A minibinder against a ubiquitin-like domain

The starting design was a 64-residue minibinder that laid four strands against its target, a ubiquitin-like domain-containing protein from unclassified Candidatus Epulonipiscium.

Target sequence, possibly one domain of the protein: MKPCEEIIVTIKIVDKGRDIDMELPTFMPWQELNFKILECLQDSMPEEYGSYCKLNAMYKGISLNDDATLASMGIWDGSIIWGTLEHKEEE

Starting design: QSKRIFSEKTIEKDEDGNEITVFKFIFEDEYDFDDKLLDLEFNATLTITPKGDVRIKMTYKILN

All structures and binding effects here were predicted, not measured, and may be mistaken.

The binder's fourth strand paired with a target strand, I56 and M58 making backbone hydrogen bonds in the stretch from target D21 to E23. Binder F25, F27 and L46 covered a target helix around C40. Each design was made from the running best, initially the starting design, and mutations always refer to the binder.

The first design carried S2G/F33L/Y60H. S2 had touched target F35 and K36, F33 target M1, and Y60 target C4 and P25. Computationally, it bound comparably to the running best and was not kept. G2 hydrogen-bonded to target E32 and H60 to target E6, while L33 and H60 met target F27, apparently an even exchange.

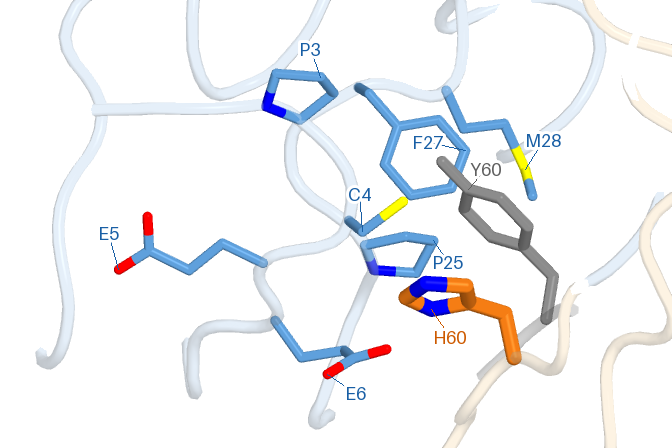
Y60H near target C4, E6, P25 and F27, with the old side chain gray, the new one orange and target residues blue. Each close-up shows one of several predicted models, with close polar atoms joined by dashes; some don't hold up in repeat predictions, and the text doesn't count them.

In D29Y/L40A/R55M/I62M, only D29 had been firmly engaged, forming a salt bridge with target K36 beside the like-charged E32. These mutations were predicted to reduce affinity greatly. Y29 rested on target E32 without the bridge, and binder Y31 lost target M28 and P29. Those losses may have outweighed any relief from charge repulsion.

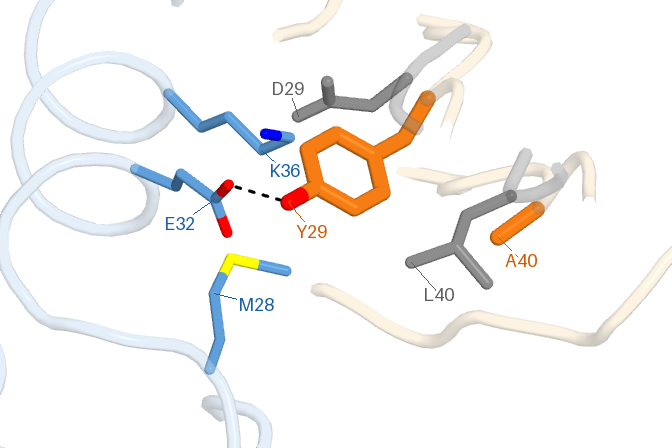
D29Y and L40A with target M28, E32 and K36.

F23V/L46R/R55T replaced F23, which lay on target S44, the lightly engaged R55, and third-strand L46, which sat among target C40, L41, S44 and M45. The modelled binder showed a large loss in affinity. R46 hydrogen-bonded to target S44 but left the other three, suggesting that a charged side chain suited this largely nonpolar patch poorly.

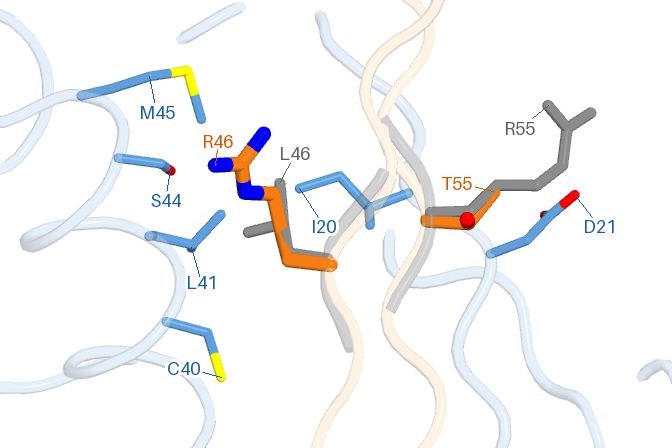
L46R and R55T with target I20, D21, C40, L41, S44 and M45.

R4K/F42Q/M58W altered R4, salt-bridged to target E39 and D43, and two residues against target K36, of which F42 also touched target M28. The computed effect on binding was a reduction. K4 kept both bridges and W58 spread onto target L24, P25 and C40, but Q42 only grazed the surface. Losing the phenyl ring may have cost more than tryptophan supplied.

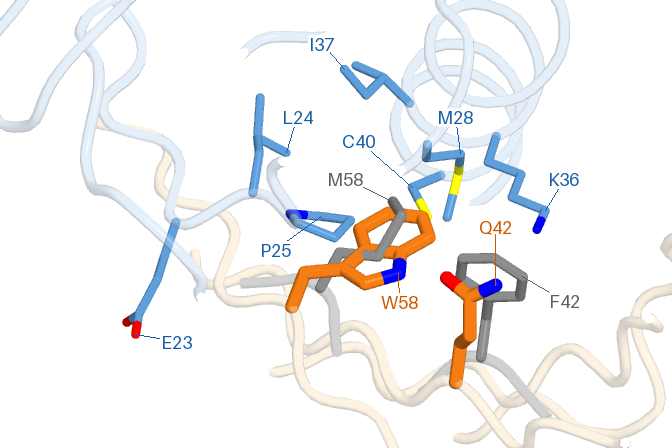
M58W and F42Q with target L24, P25, M28, K36 and C40.

F27W/F42Y/A44L enlarged three residues: F27 on target K36, E39 and C40, F42 on target M28 and K36, and A44, just within reach of target C40. Binding was expected to decrease. The new rings kept their partners and L44 settled on target C40, but binder I56 lost target L41 and binder Y31 lost target M28. Extra bulk perhaps disturbed the surrounding fit.

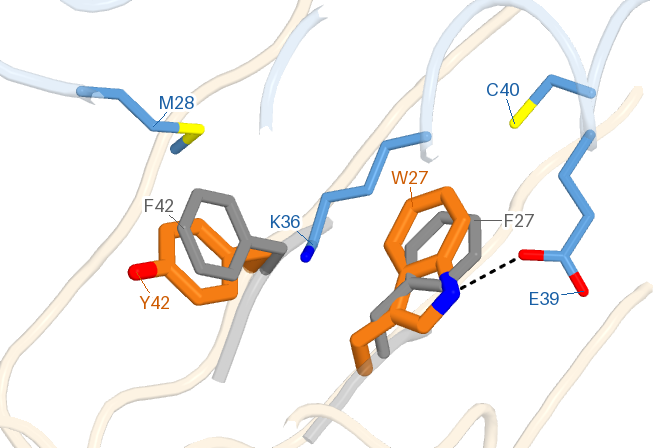
F27W and F42Y with target M28, K36, E39 and C40.

F25E/L46Y/G52V/I62V changed two residues covering target C40, F25 and L46, along with two that had little or no contact. With these in place, predicted binding was far weaker. No reliable arrangement of the complex emerged, so a misplaced charge or crowding against the helix could only be conjectured.

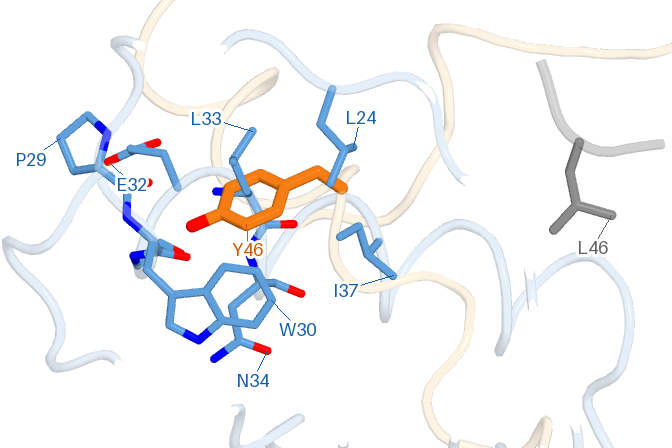
L46Y laid onto the earlier design's pose, with target L24, W30, L33 and I37.

In F33Y/L40I/V54Y, F33 had touched target M1, L40 had brushed target M28, and fourth-strand V54 had nestled against target R18, I20 and M45. Computationally, this binder compared unfavorably with the running best. Y54 kept those neighbors, added target L41 and Y49, and hydrogen-bonded to target E48. The richer contacts did not explain the decline.

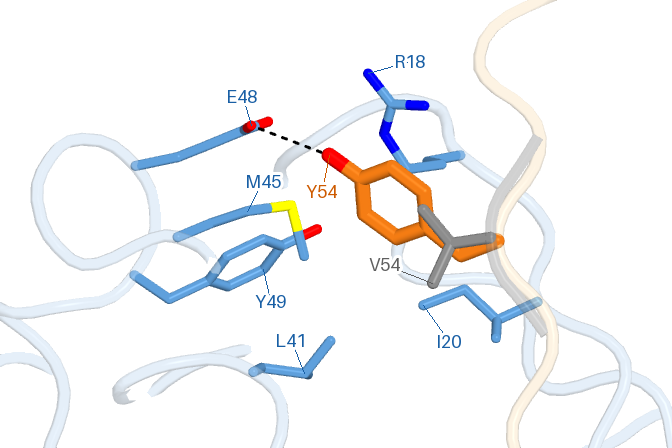
V54Y with target R18, I20, L41, M45, E48 and Y49.

S2L/R4N/F25R/M58K changed four residues facing the helix: S2 and M58 at target K36, R4 at target E39 and D43, and F25 at target C40 and D43. Incorporating them was predicted to cut affinity sharply. The binder could not be placed with confidence. Positive charges replacing nonpolar side chains near target K36 were one possible cause.

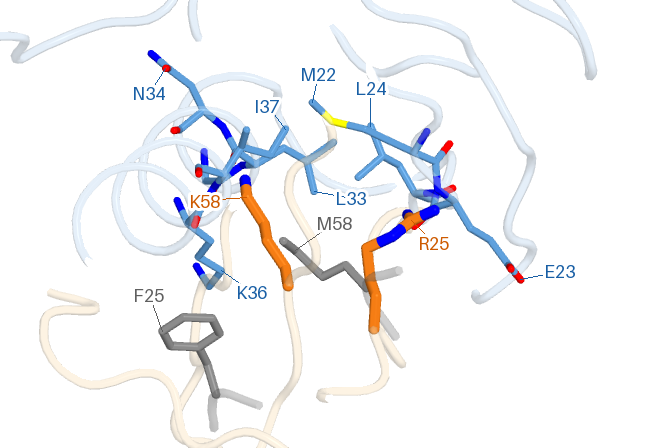
M58K and F25R laid onto the earlier design's pose, with target E23, L24, L33, K36 and I37.

F23L/F25Y/F33L/L40E exchanged the second-strand rings lying on target S44, C40 and M1, respectively, and put an acid near target M28. The modelled binder lost affinity. Y25 gained a hydrogen bond to target D43, but L33 and E40 found no lasting partner, and other binder residues slipped off target R18, P25 and M28. Those scattered losses may have added up.

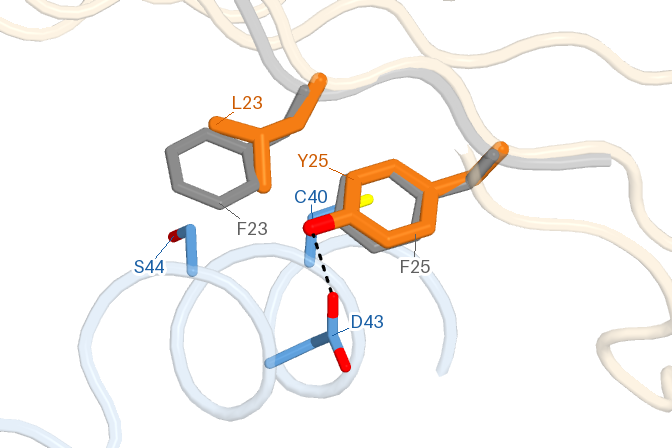
F25Y and F23L with target C40, D43 and S44.

R4H/F23Y/V54D replaced the arginine bridging target E39 and D43, the ring on target S44, and the valine against target R18, I20 and M45. The predicted effect was a large reduction in binding, and the pose was uncertain. Although target R18 offered a countercharge, shielding aspartate from water beside target I20 and M45 may have been costly.

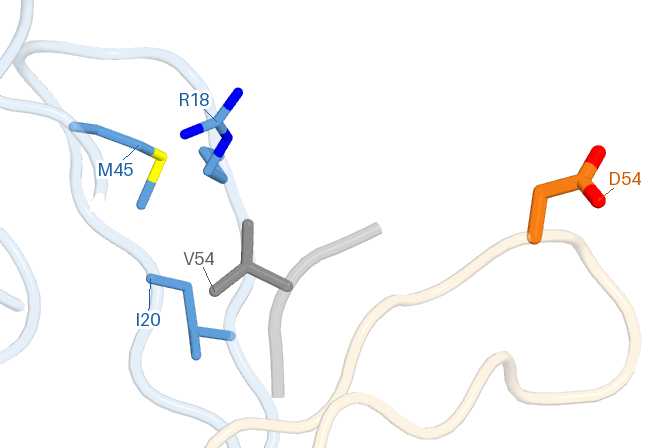
V54D laid onto the earlier design's pose, with target R18, I20 and M45.

In S2W/I48F/M58W/Y60F, S2 and M58 had contacted target K36, I48 target M45, and Y60 target C4 and P25. Binding of this variant was expected to fall steeply. It had no dependable pose from which to read contacts, though three enlarged side chains might have crowded the interface.

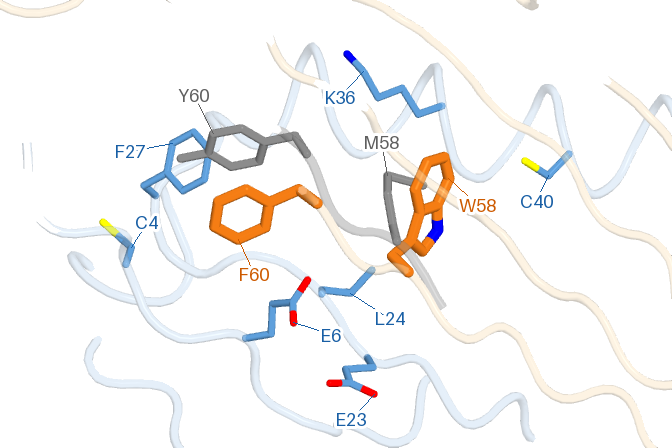
M58W and Y60F with target C4, E23, L24, F27 and K36.

F23V/I56F/I62D shortened F23 at target S44, enlarged I56 against target I20, M22 and L41, and gave the unengaged I62 a charge. By prediction, the binder bound less well. F56 preserved the strand pairing but traded target I20 and L41 for L24, I37 and C40, while binder L46 lost target S44 and V23 scarcely reached it. The original shapes probably fitted better.

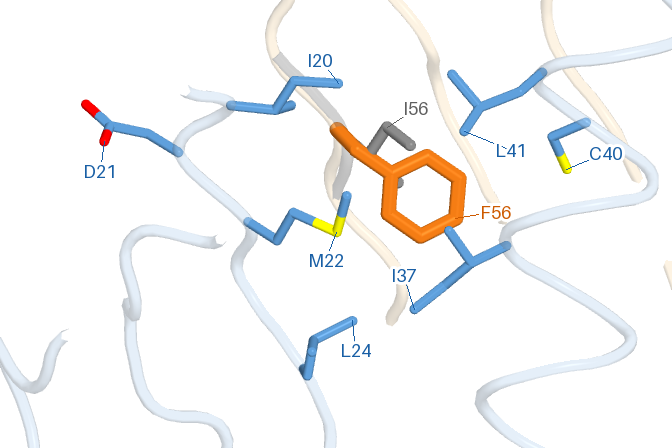
I56F with target I20, M22, L24, I37, C40 and L41.

In R4L/S7K/Y31M/P50E, R4 had bridged target E39 and D43, S7 had skimmed target D43, Y31 had lain on target M28 and P29, and loop residue P50 had no steady partner. Computationally, this design bound more favorably, and it became the running best. K7 took over the salt bridge to target D43, and M31 kept the tyrosine's partners. The relocated charge or the flexible methionine may have helped, but neither was tested alone.

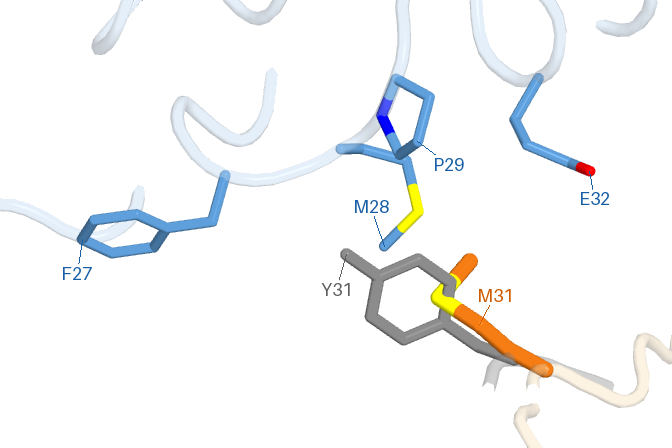
Y31M with target F27, M28, P29 and E32.

On that background, K7R/F23S/L46N altered the bridge to target D43, the ring on target S44, and the leucine spanning target C40 to M45. The mutations were predicted to lower affinity greatly. R7 kept the bridge, and S23 and N46 both hydrogen-bonded to target S44. As with L46R, polar bonds seemed a poor substitute for nonpolar packing.

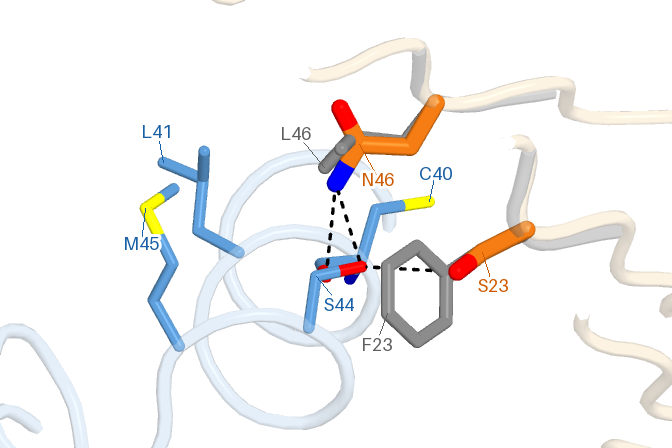
L46N and F23S with target C40, L41, S44 and M45.

S2G/F33L/Y60H was then applied to the running best, where S2 still touched target F35 and K36, F33 had no steady partner, and Y60 lay on target P25 and M28. The modelled binder gained affinity and became the running best. G2 bonded through its backbone to target E32, L33 and H60 met target F27, and H60 hydrogen-bonded to target E5 and E6. The same mutations had earlier been neutral, so their value depended on the background, perhaps because binder M31 now joined them around target F27.

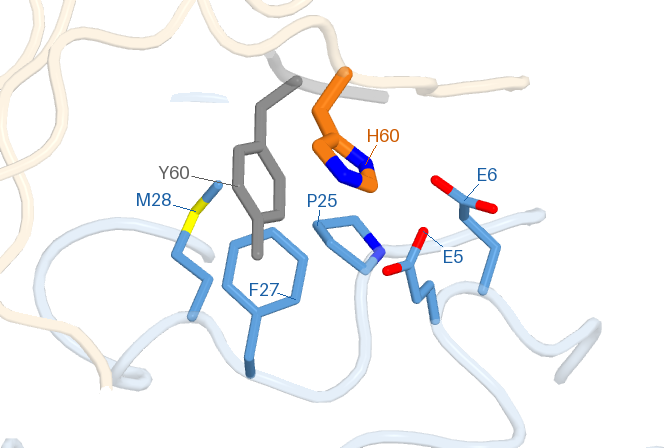
Y60H with target E5, E6, P25, F27 and M28.

Q1N/L38K/H60W changed Q1 on target F35, the unengaged L38, and H60 at target E5, E6 and F27. The computed effect was weaker binding. N1 held its contact, but W60 moved to target P25 without the hydrogen bonds, and binder L33 lost target F27. The smaller, more polar histidine seemed better matched to this acidic edge.

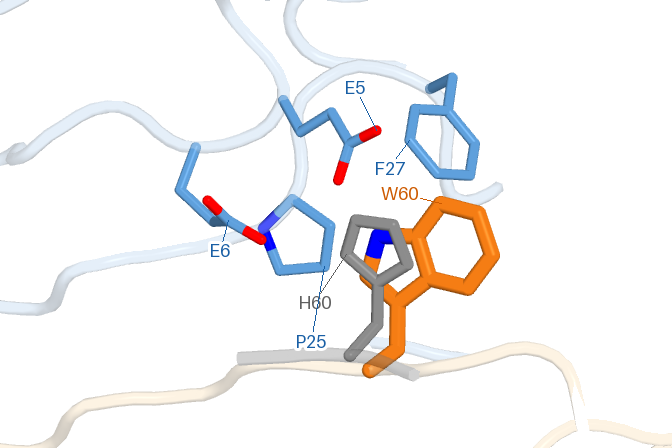
H60W with target E5, E6, P25 and F27.

The best design overall combined R4L/S7K/Y31M/P50E with S2G/F33L/Y60H. It was predicted to bind better than the start, with a confidently modelled interface.

Final design: QGKLIFKEKTIEKDEDGNEITVFKFIFEDEMDLDDKLLDLEFNATLTITEKGDVRIKMTHKILN

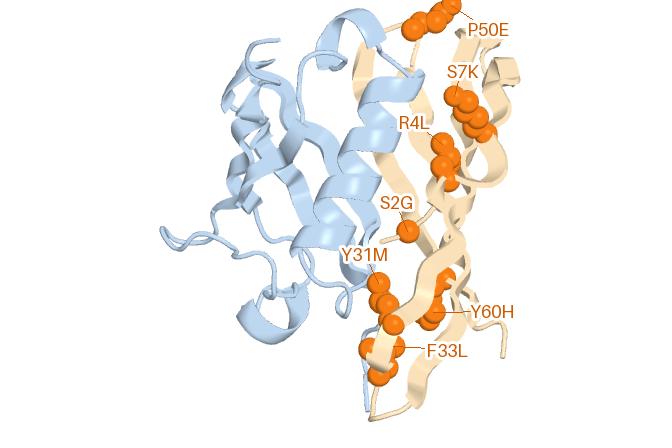
The final complex, with the target pale blue, the binder pale orange and side chains differing from the start as orange spheres.

The predictions favored a binder that paired its backbone with target D21 and E23 through I56 and M58 and covered the helix with nonpolar side chains: phenylalanine at binder positions 23, 25, 27 and 42, and aliphatic L46, I48 and V54. At the rim they favored binder D29 opposite target K36, M31 and L33 around target F27, and H60 beside target E5 and E6. Binder K7 was carried forward, although its salt bridge was not evident in the final complex.

They disfavored designs with charged or strongly polar residues at binder positions 25, 42, 46 or 54, or bulkier rings at 27, 48, 54, 56, 58 or 60, even when new contacts appeared. Because mutations always came in groups, these preferences were firmer for the combinations than for any single residue.